Designing a minibinder against the ribonuclease P protein

The surface covered in this run, on the protein component of ribonuclease P from Gluconacetobacter diazotrophicus, stretched from a helix across neighboring strands to nearby loops. It mixed nonpolar side chains with many lysines and arginines. The structures and outcomes described here were all computed, and although plausible, they remain untested predictions.

Target sequence: MADRAHRLKKRAEFLKVASRGRKVPSPGLVLQALGRDDSDPARIGFTVTKKVGNAVVRNRTRRRLREAVRVVEREEPLNGVDLVLIGRDGTRGRTFAALVGDLRRTLRKAGVRGAE

Starting binder, a helical design of 66 residues: SIEEEWEELYEMVEQMPDELAQKVFELFIDMNLEMIEEEGDDEEISEEELEKFYKKFYKKLKKLLS

Predicted starting complex, target first:
């Protein structure tokens, strides 16, 4: 199944989100969000620090974060924003349900979701 | 201005070899997480602290590229 949100493809776009975006930490991830002035699908980048583990562990962590985004997108589409999700030490031991919860909370806190 | 410096960096990173660009991303991400952990889970990061972070990052970046 193809991703609905586009991946951040350009290095500059990734760095712009990571440098200028709103940074919202949680136990299972750090969300960085940079709003756009359009309604196009979100562009999402995933990264994991070397402290999380070796390449196999980091790739699994990236996959889990990507899957959490797919769950959230099925509930409500992500539009008008560029996102970077950072896997941290706590990501490995967190259940998938907890990761999804962390993602929902961080999206609300960043103003990406209806916090009315 | 700081805005012009960031735009210059963005363009420079696009032209870097993949291996060097990866090192720049790793440096930036590591420093980002360090700053967030120092401030705590619920603490907002002040504009002053963000400026301090970017100056520190830029200094390390110059060293990496020189």
């Amino acid at each position: 199944m193809a991703d609905r949100a586009h991946r951040l493809k350009k290095r500059a776009e990734f760095l712009k989100v990571a440098s200028r975006g709103r940074k919202v930490p949680s136990p299972g991830l750090v969300l960085q969000a940079l709003g756009r002035d359009d309604s196009d699908p979100a562009r999402i980048g995933f990264t994991v620090t070397k402290k999380v583990g070796n390449a196999v562990v980091r790739n699994r962590t990236r996959r889990r974060l990507r899957e959490a985004v797919r769950v959230v997108e099925r509930e409500e589409p992500l539009n008008g924003v560029d996102l970077v999700l950072i896997g941290r030490d706590g990501t490995r031991g967190r259940t998938f349900a907890a990761l999804v919860g962390d993602l929902r909370r961080t999206l609300r806190k960043a103003g990406v979701r209806g916090a009315e | 201005s700081i805005e012009e410096e960031w735009e210059e960096l963005y363009e420079m990173v696009e032209q870097m070899p993949d291996e060097l660009a990866q090192k720049v991303f790793e440096l930036f991400i590591d420093m980002n997480l360090e700053m967030i952990e120092e401030e705590g889970d619920d603490e907002e990061i002040s504009e002053e602290e963000l400026e301090k972070f970017y100056k520190k990052f830029y200094k390390k970046l110059k060293k990496l590229l020189s």

Each round made one or more substitutions in the incumbent, the best design up to that point. The starting design held that place at the outset, though the model could not position it on the target with confidence.

Round 1. Y10F/E39D ranked worse than the starting design. It removed a hydroxyl in the binder's first helix and shortened an acidic side chain in the second. Neither design had a reliable placement, so no contacts could explain the drop.

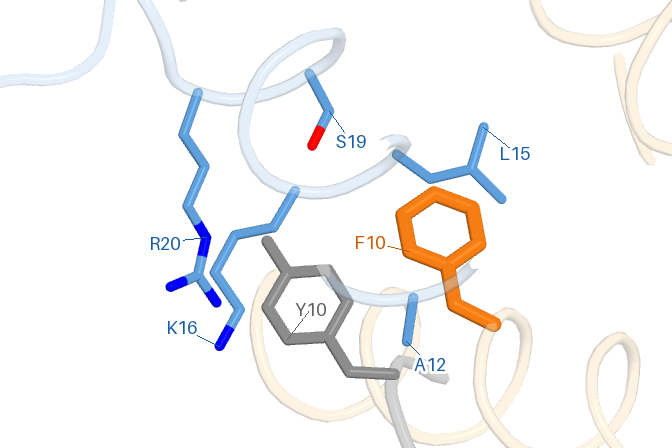
Y10F near target A12, L15, K16, S19 and R20, with the old side chain in gray, the new one in orange and target residues in blue. Here and below, any dashes link polar atoms that lie close in one sampled model; some don't hold up in repeat predictions, and the text doesn't count them.

Round 2. I36Q scored below the starting design. A nonpolar side chain in the second helix became a polar amide, but the binder's position stayed uncertain and the cause could not be traced.

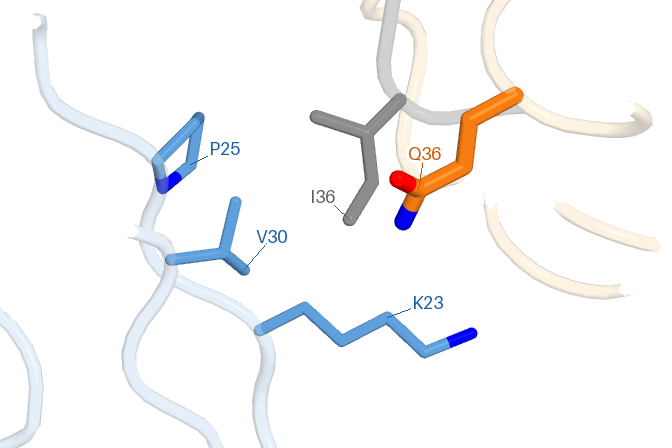
I36Q with target K23, P25 and V30.

Round 3. W6Q was predicted to stabilize the complex greatly, and it became the incumbent. The binder now had a well-defined position, with Q6 in its first helix resting against target S19 and R20 and hydrogen bonding to R20. A flexible amide probably suited this polar spot better than a bulky indole did.

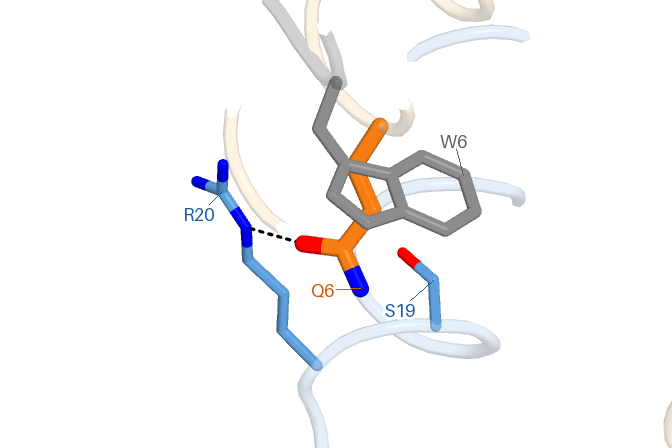
W6Q with target S19 and R20.

Round 4. D41N left predicted binding essentially unchanged and was not kept. In the loop after the second helix, binder D41 had leaned on target P25, which the asparagine only grazed. Neither that packing nor the negative charge seemed to matter much here.

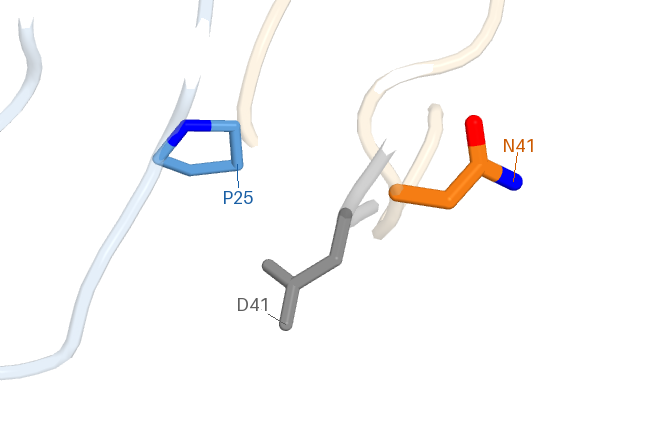
D41N beside target P25.

Round 5. N32Q/D41N came out behind in the prediction. Binder Q32, in the second helix, kept the asparagine's hydrogen bond to the backbone of target A18, and it also reached K23 and bonded to the target's own Q32. However, binder I36 lost target K23 and V30, binder E37 stopped packing against target R88, and N41 had no lasting contact. Since D41N alone had been neutral, the longer side chain at 32 was the likelier cause, perhaps by displacing the end of the helix.

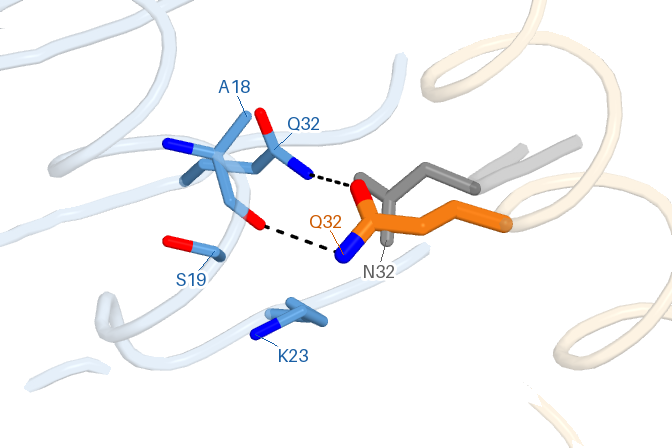
N32Q with target A18, S19, K23 and Q32.

Round 6. With Y10I, predicted binding was sharply reduced. The tyrosine had lain across L15 and K16 of the target helix and hydrogen bonded to S19, whereas isoleucine touched only K16. Binder A21 also lost target R11. In this setting the smaller side chain apparently left too much of the helix uncovered, even though binder Q6 gained a bond to the S19 backbone.

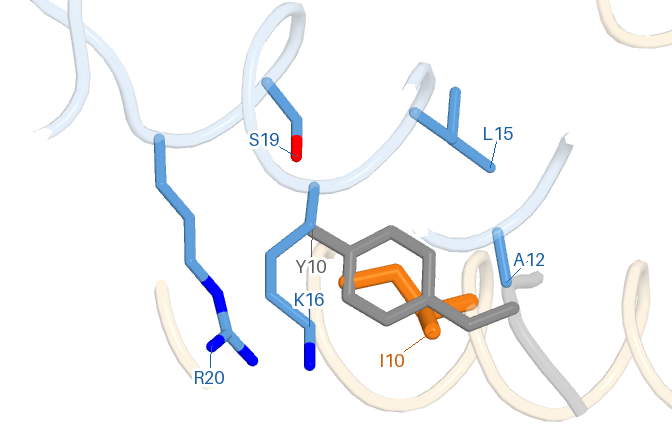
Y10I with target A12, L15, K16, S19 and R20.

Round 7. E7R/E26M ranked far worse than the incumbent. Binder E7, in the first helix, had formed a salt bridge with target R20, and E26, in the second, with target K50. With one charge reversed and the other removed, the model no longer settled on a binding position. Poorer charge matching was a reasonable explanation, though the blame could not be divided.

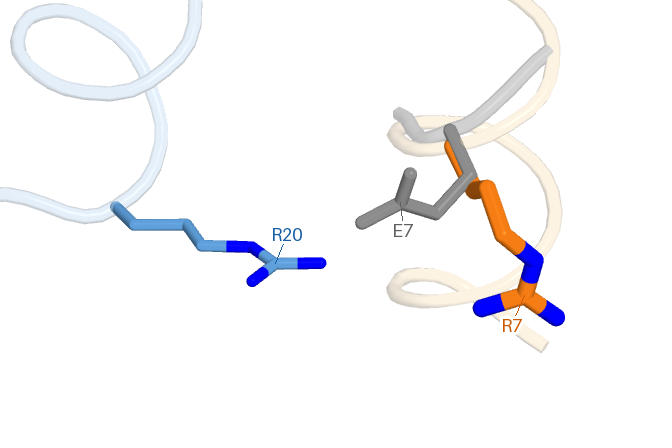
E7R beside target R20.

Round 8. F25Y scored about level with the incumbent and was set aside. In the second helix, F25 had nestled against target R11, F14 and L15. Tyrosine gave up R11 but reached T47 with a hydrogen bond, and binder I29 gained target T47, T49 and I86. These gains may have been offset by losses along the target helix, including binder D18's salt bridge to R11 and binder N32's bond to A18.

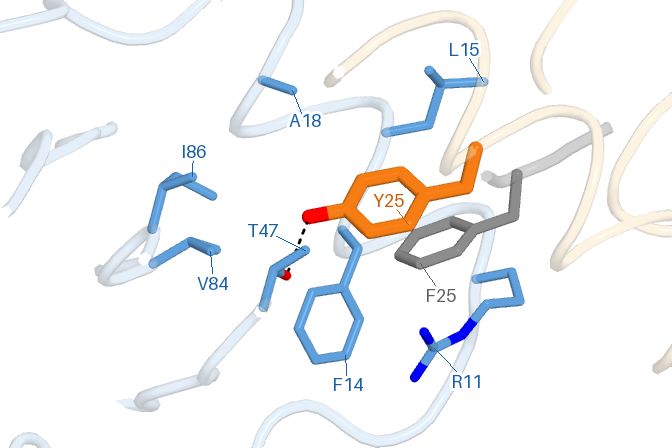
F25Y among target R11, F14, L15, A18, T47, V84 and I86.

Round 9. Q22D was predicted to destabilize the complex. Binder Q22, early in the second helix, had packed against target R11 and hydrogen bonded to it. Aspartate kept the packing and formed a salt bridge, so the contacts did not account for the loss. An added charge pair was no guarantee of improvement.

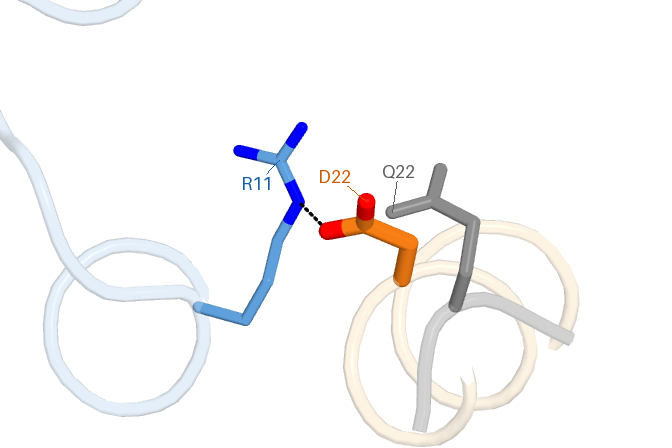
Q22D beside target R11.

Round 10. F28Y/D42R came out ahead in the prediction, and both substitutions were carried forward. Y28, in the second helix, covered target L15, A18 and S19 just as phenylalanine had. In the binder's loop, D42 had formed a salt bridge with target K109, while arginine found no steady partner. The contacts offered no reason for the gain, and neither substitution could be credited alone.

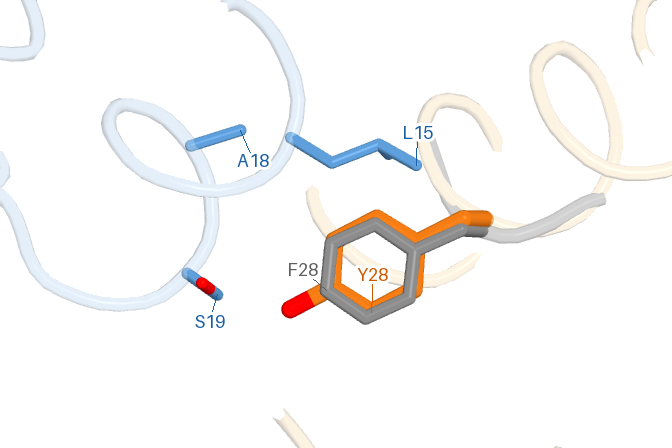
F28Y against target L15, A18 and S19.

Round 11. E7W/E37D scored far below the new incumbent, and the binder's placement became unreliable. Binder E7 had paired with target R20, and E37, near the end of the second helix, with target R88. Tryptophan could not form a salt bridge, and aspartate may have been too short to keep one, but either change could have been responsible.

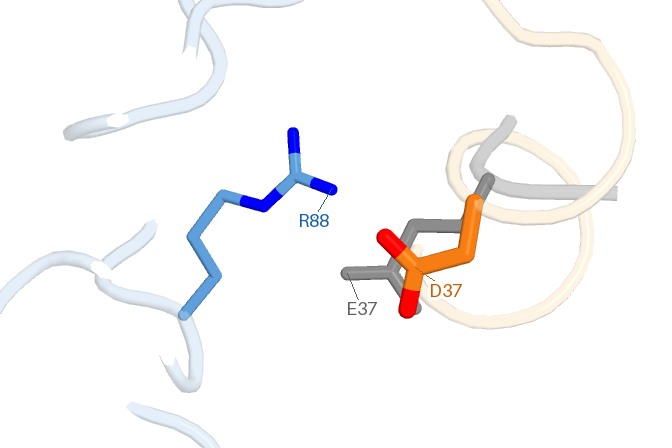
E37D with target R88, the variant laid onto the earlier design's pose.

Round 12. Y28F/N32Q ranked worse than the incumbent. The ring at binder position 28 kept its partners, and binder Q32 again added packing against target K23. Elsewhere the interface shifted: binder F25 and I29 gained target T47 and I86, respectively, while binder Q6, D18 and L33 lost target S19, R11 and V30. The result echoed round 5, although the missing hydroxyl at 28 may also have contributed.

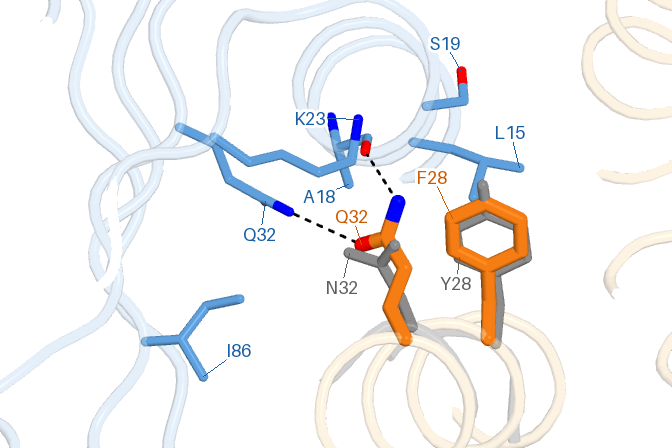
Y28F/N32Q with target L15, A18, S19, K23, Q32 and I86.

Round 13. Q6V was predicted to destabilize the complex severely. The glutamine's packing on target S19 and hydrogen bond to R20 gave way to an uncertain binding position. Since both large tryptophan and small valine fared badly here, the site probably called for a flexible polar side chain, and reducing bulk was not enough.

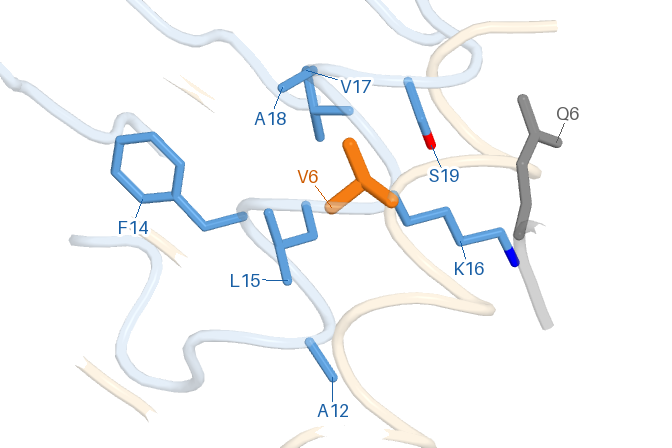
Q6V with target A12 and F14 through S19, the variant laid onto the earlier design's pose.

Round 14. E37K fell far behind in the prediction. The glutamate had packed against target R88 and formed a salt bridge with it, and with lysine the model could not place the binder confidently. This single substitution pointed to a need for negative charge here, as lysine would be expected to repel the arginine.

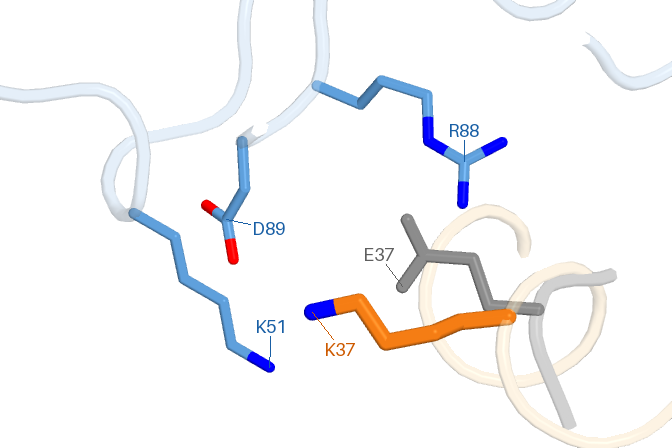
E37K with target K51, R88 and D89, the variant laid onto the earlier design's pose.

Round 15. With Y10I/F25Y/N32Q, predicted binding was greatly improved, and all three entered the incumbent. Binder I10 lacked the tyrosine's hydrogen bonds but this time kept its packing on target L15, K16 and R20. Y25 bonded to target T47 without giving up R11, and binder Q32 added target K23 to its existing partners. Binder V13 and I29 gained target A12 and T47, respectively, and Q6 switched its bond from target R20 to the S19 backbone. The salt bridges from binder D18 and E26 were lost. None of these substitutions had helped earlier, so they may have worked through a joint adjustment of the two helices, or depended on the changes from round 10.

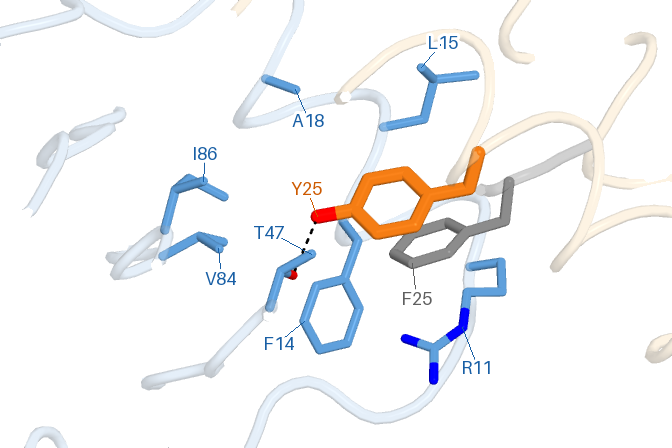
F25Y among target R11, F14, L15, A18, T47, V84 and I86.

Round 16. E43G/L50E scored below the incumbent. Glycine removed the salt bridge between the binder's loop and target K109, and binder Q6, L33 and D41 also lost contacts, although binder E14 gained a salt bridge to target K16. Position 50, in the third helix, had no lasting target contact either way. The missing K109 pairing may have mattered, but so might a looser loop or a charge disturbing the binder's own packing.

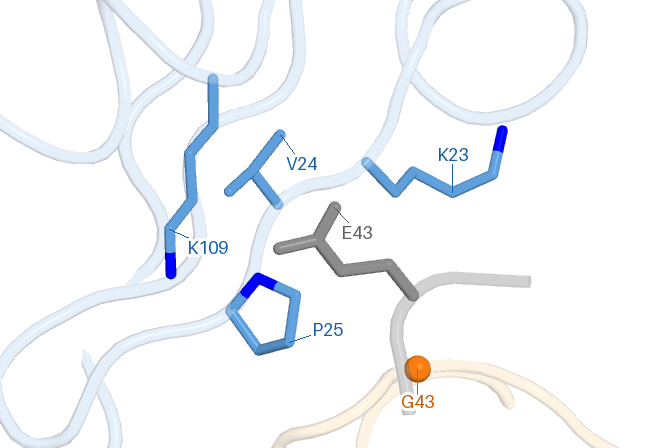
E43G with target K23, V24, P25 and K109.

Round 17. Q22D/E26H ranked about even with the incumbent and was not adopted. Binder D22 again formed a salt bridge with target R11. At position 26, a faint contact with target T49 became equally faint ones with R11 and T47. Binder I29 and D30 lost target T49, while E43 gained target P25. As in round 9, the new salt bridge brought no evident advantage.

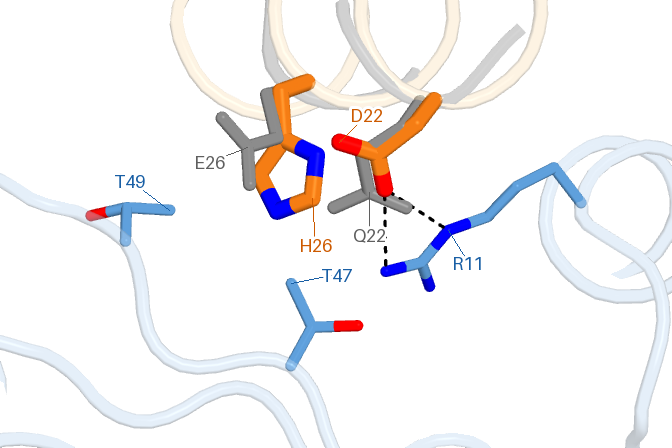
Q22D/E26H with target R11, T47 and T49.

The best design overall came from round 15 and carried W6Q/Y10I/F25Y/F28Y/N32Q/D42R. It ranked far better than the start and had a confidently predicted interface.

Final binder: SIEEEQEELIEMVEQMPDELAQKVYELYIDMQLEMIEEEGDREEISEEELEKFYKKFYKKLKKLLS

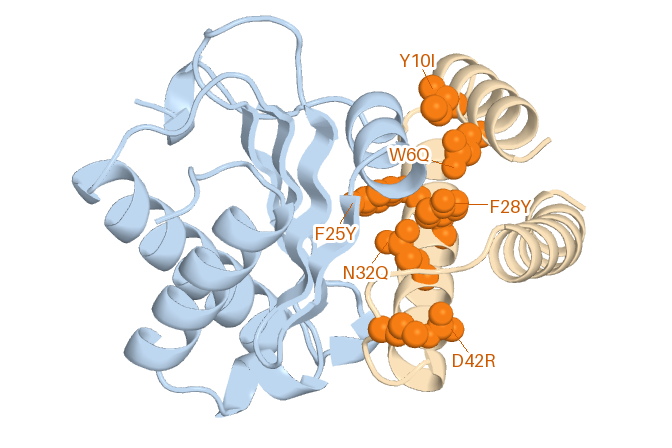
The whole final complex, with the target in pale blue, the binder in pale orange and side chains that differ from the start as orange spheres.

The predictions favored a nonpolar center with polar edges. Binder L9, I10, V13, Y25 and Y28 gathered around target L15, while I29, L33 and I36 covered the strand surface around target I86, V30 and P25. Hydrogen bonds came from glutamines at binder positions 6, 22 and 32, from Y25 to target T47, and from D30 to target T49. I10, Y25 and Q32 were favored only as a set, in a binder that already had Y28 and R42.

The clearest individual preferences were glutamine at binder position 6 and glutamate at 37, facing target R88. More tentatively, the predictions favored keeping E7 and E43, which were changed only alongside other residues. They argued against tryptophan or valine at 6, lysine at 37, and assuming that every extra salt bridge to this basic surface would help.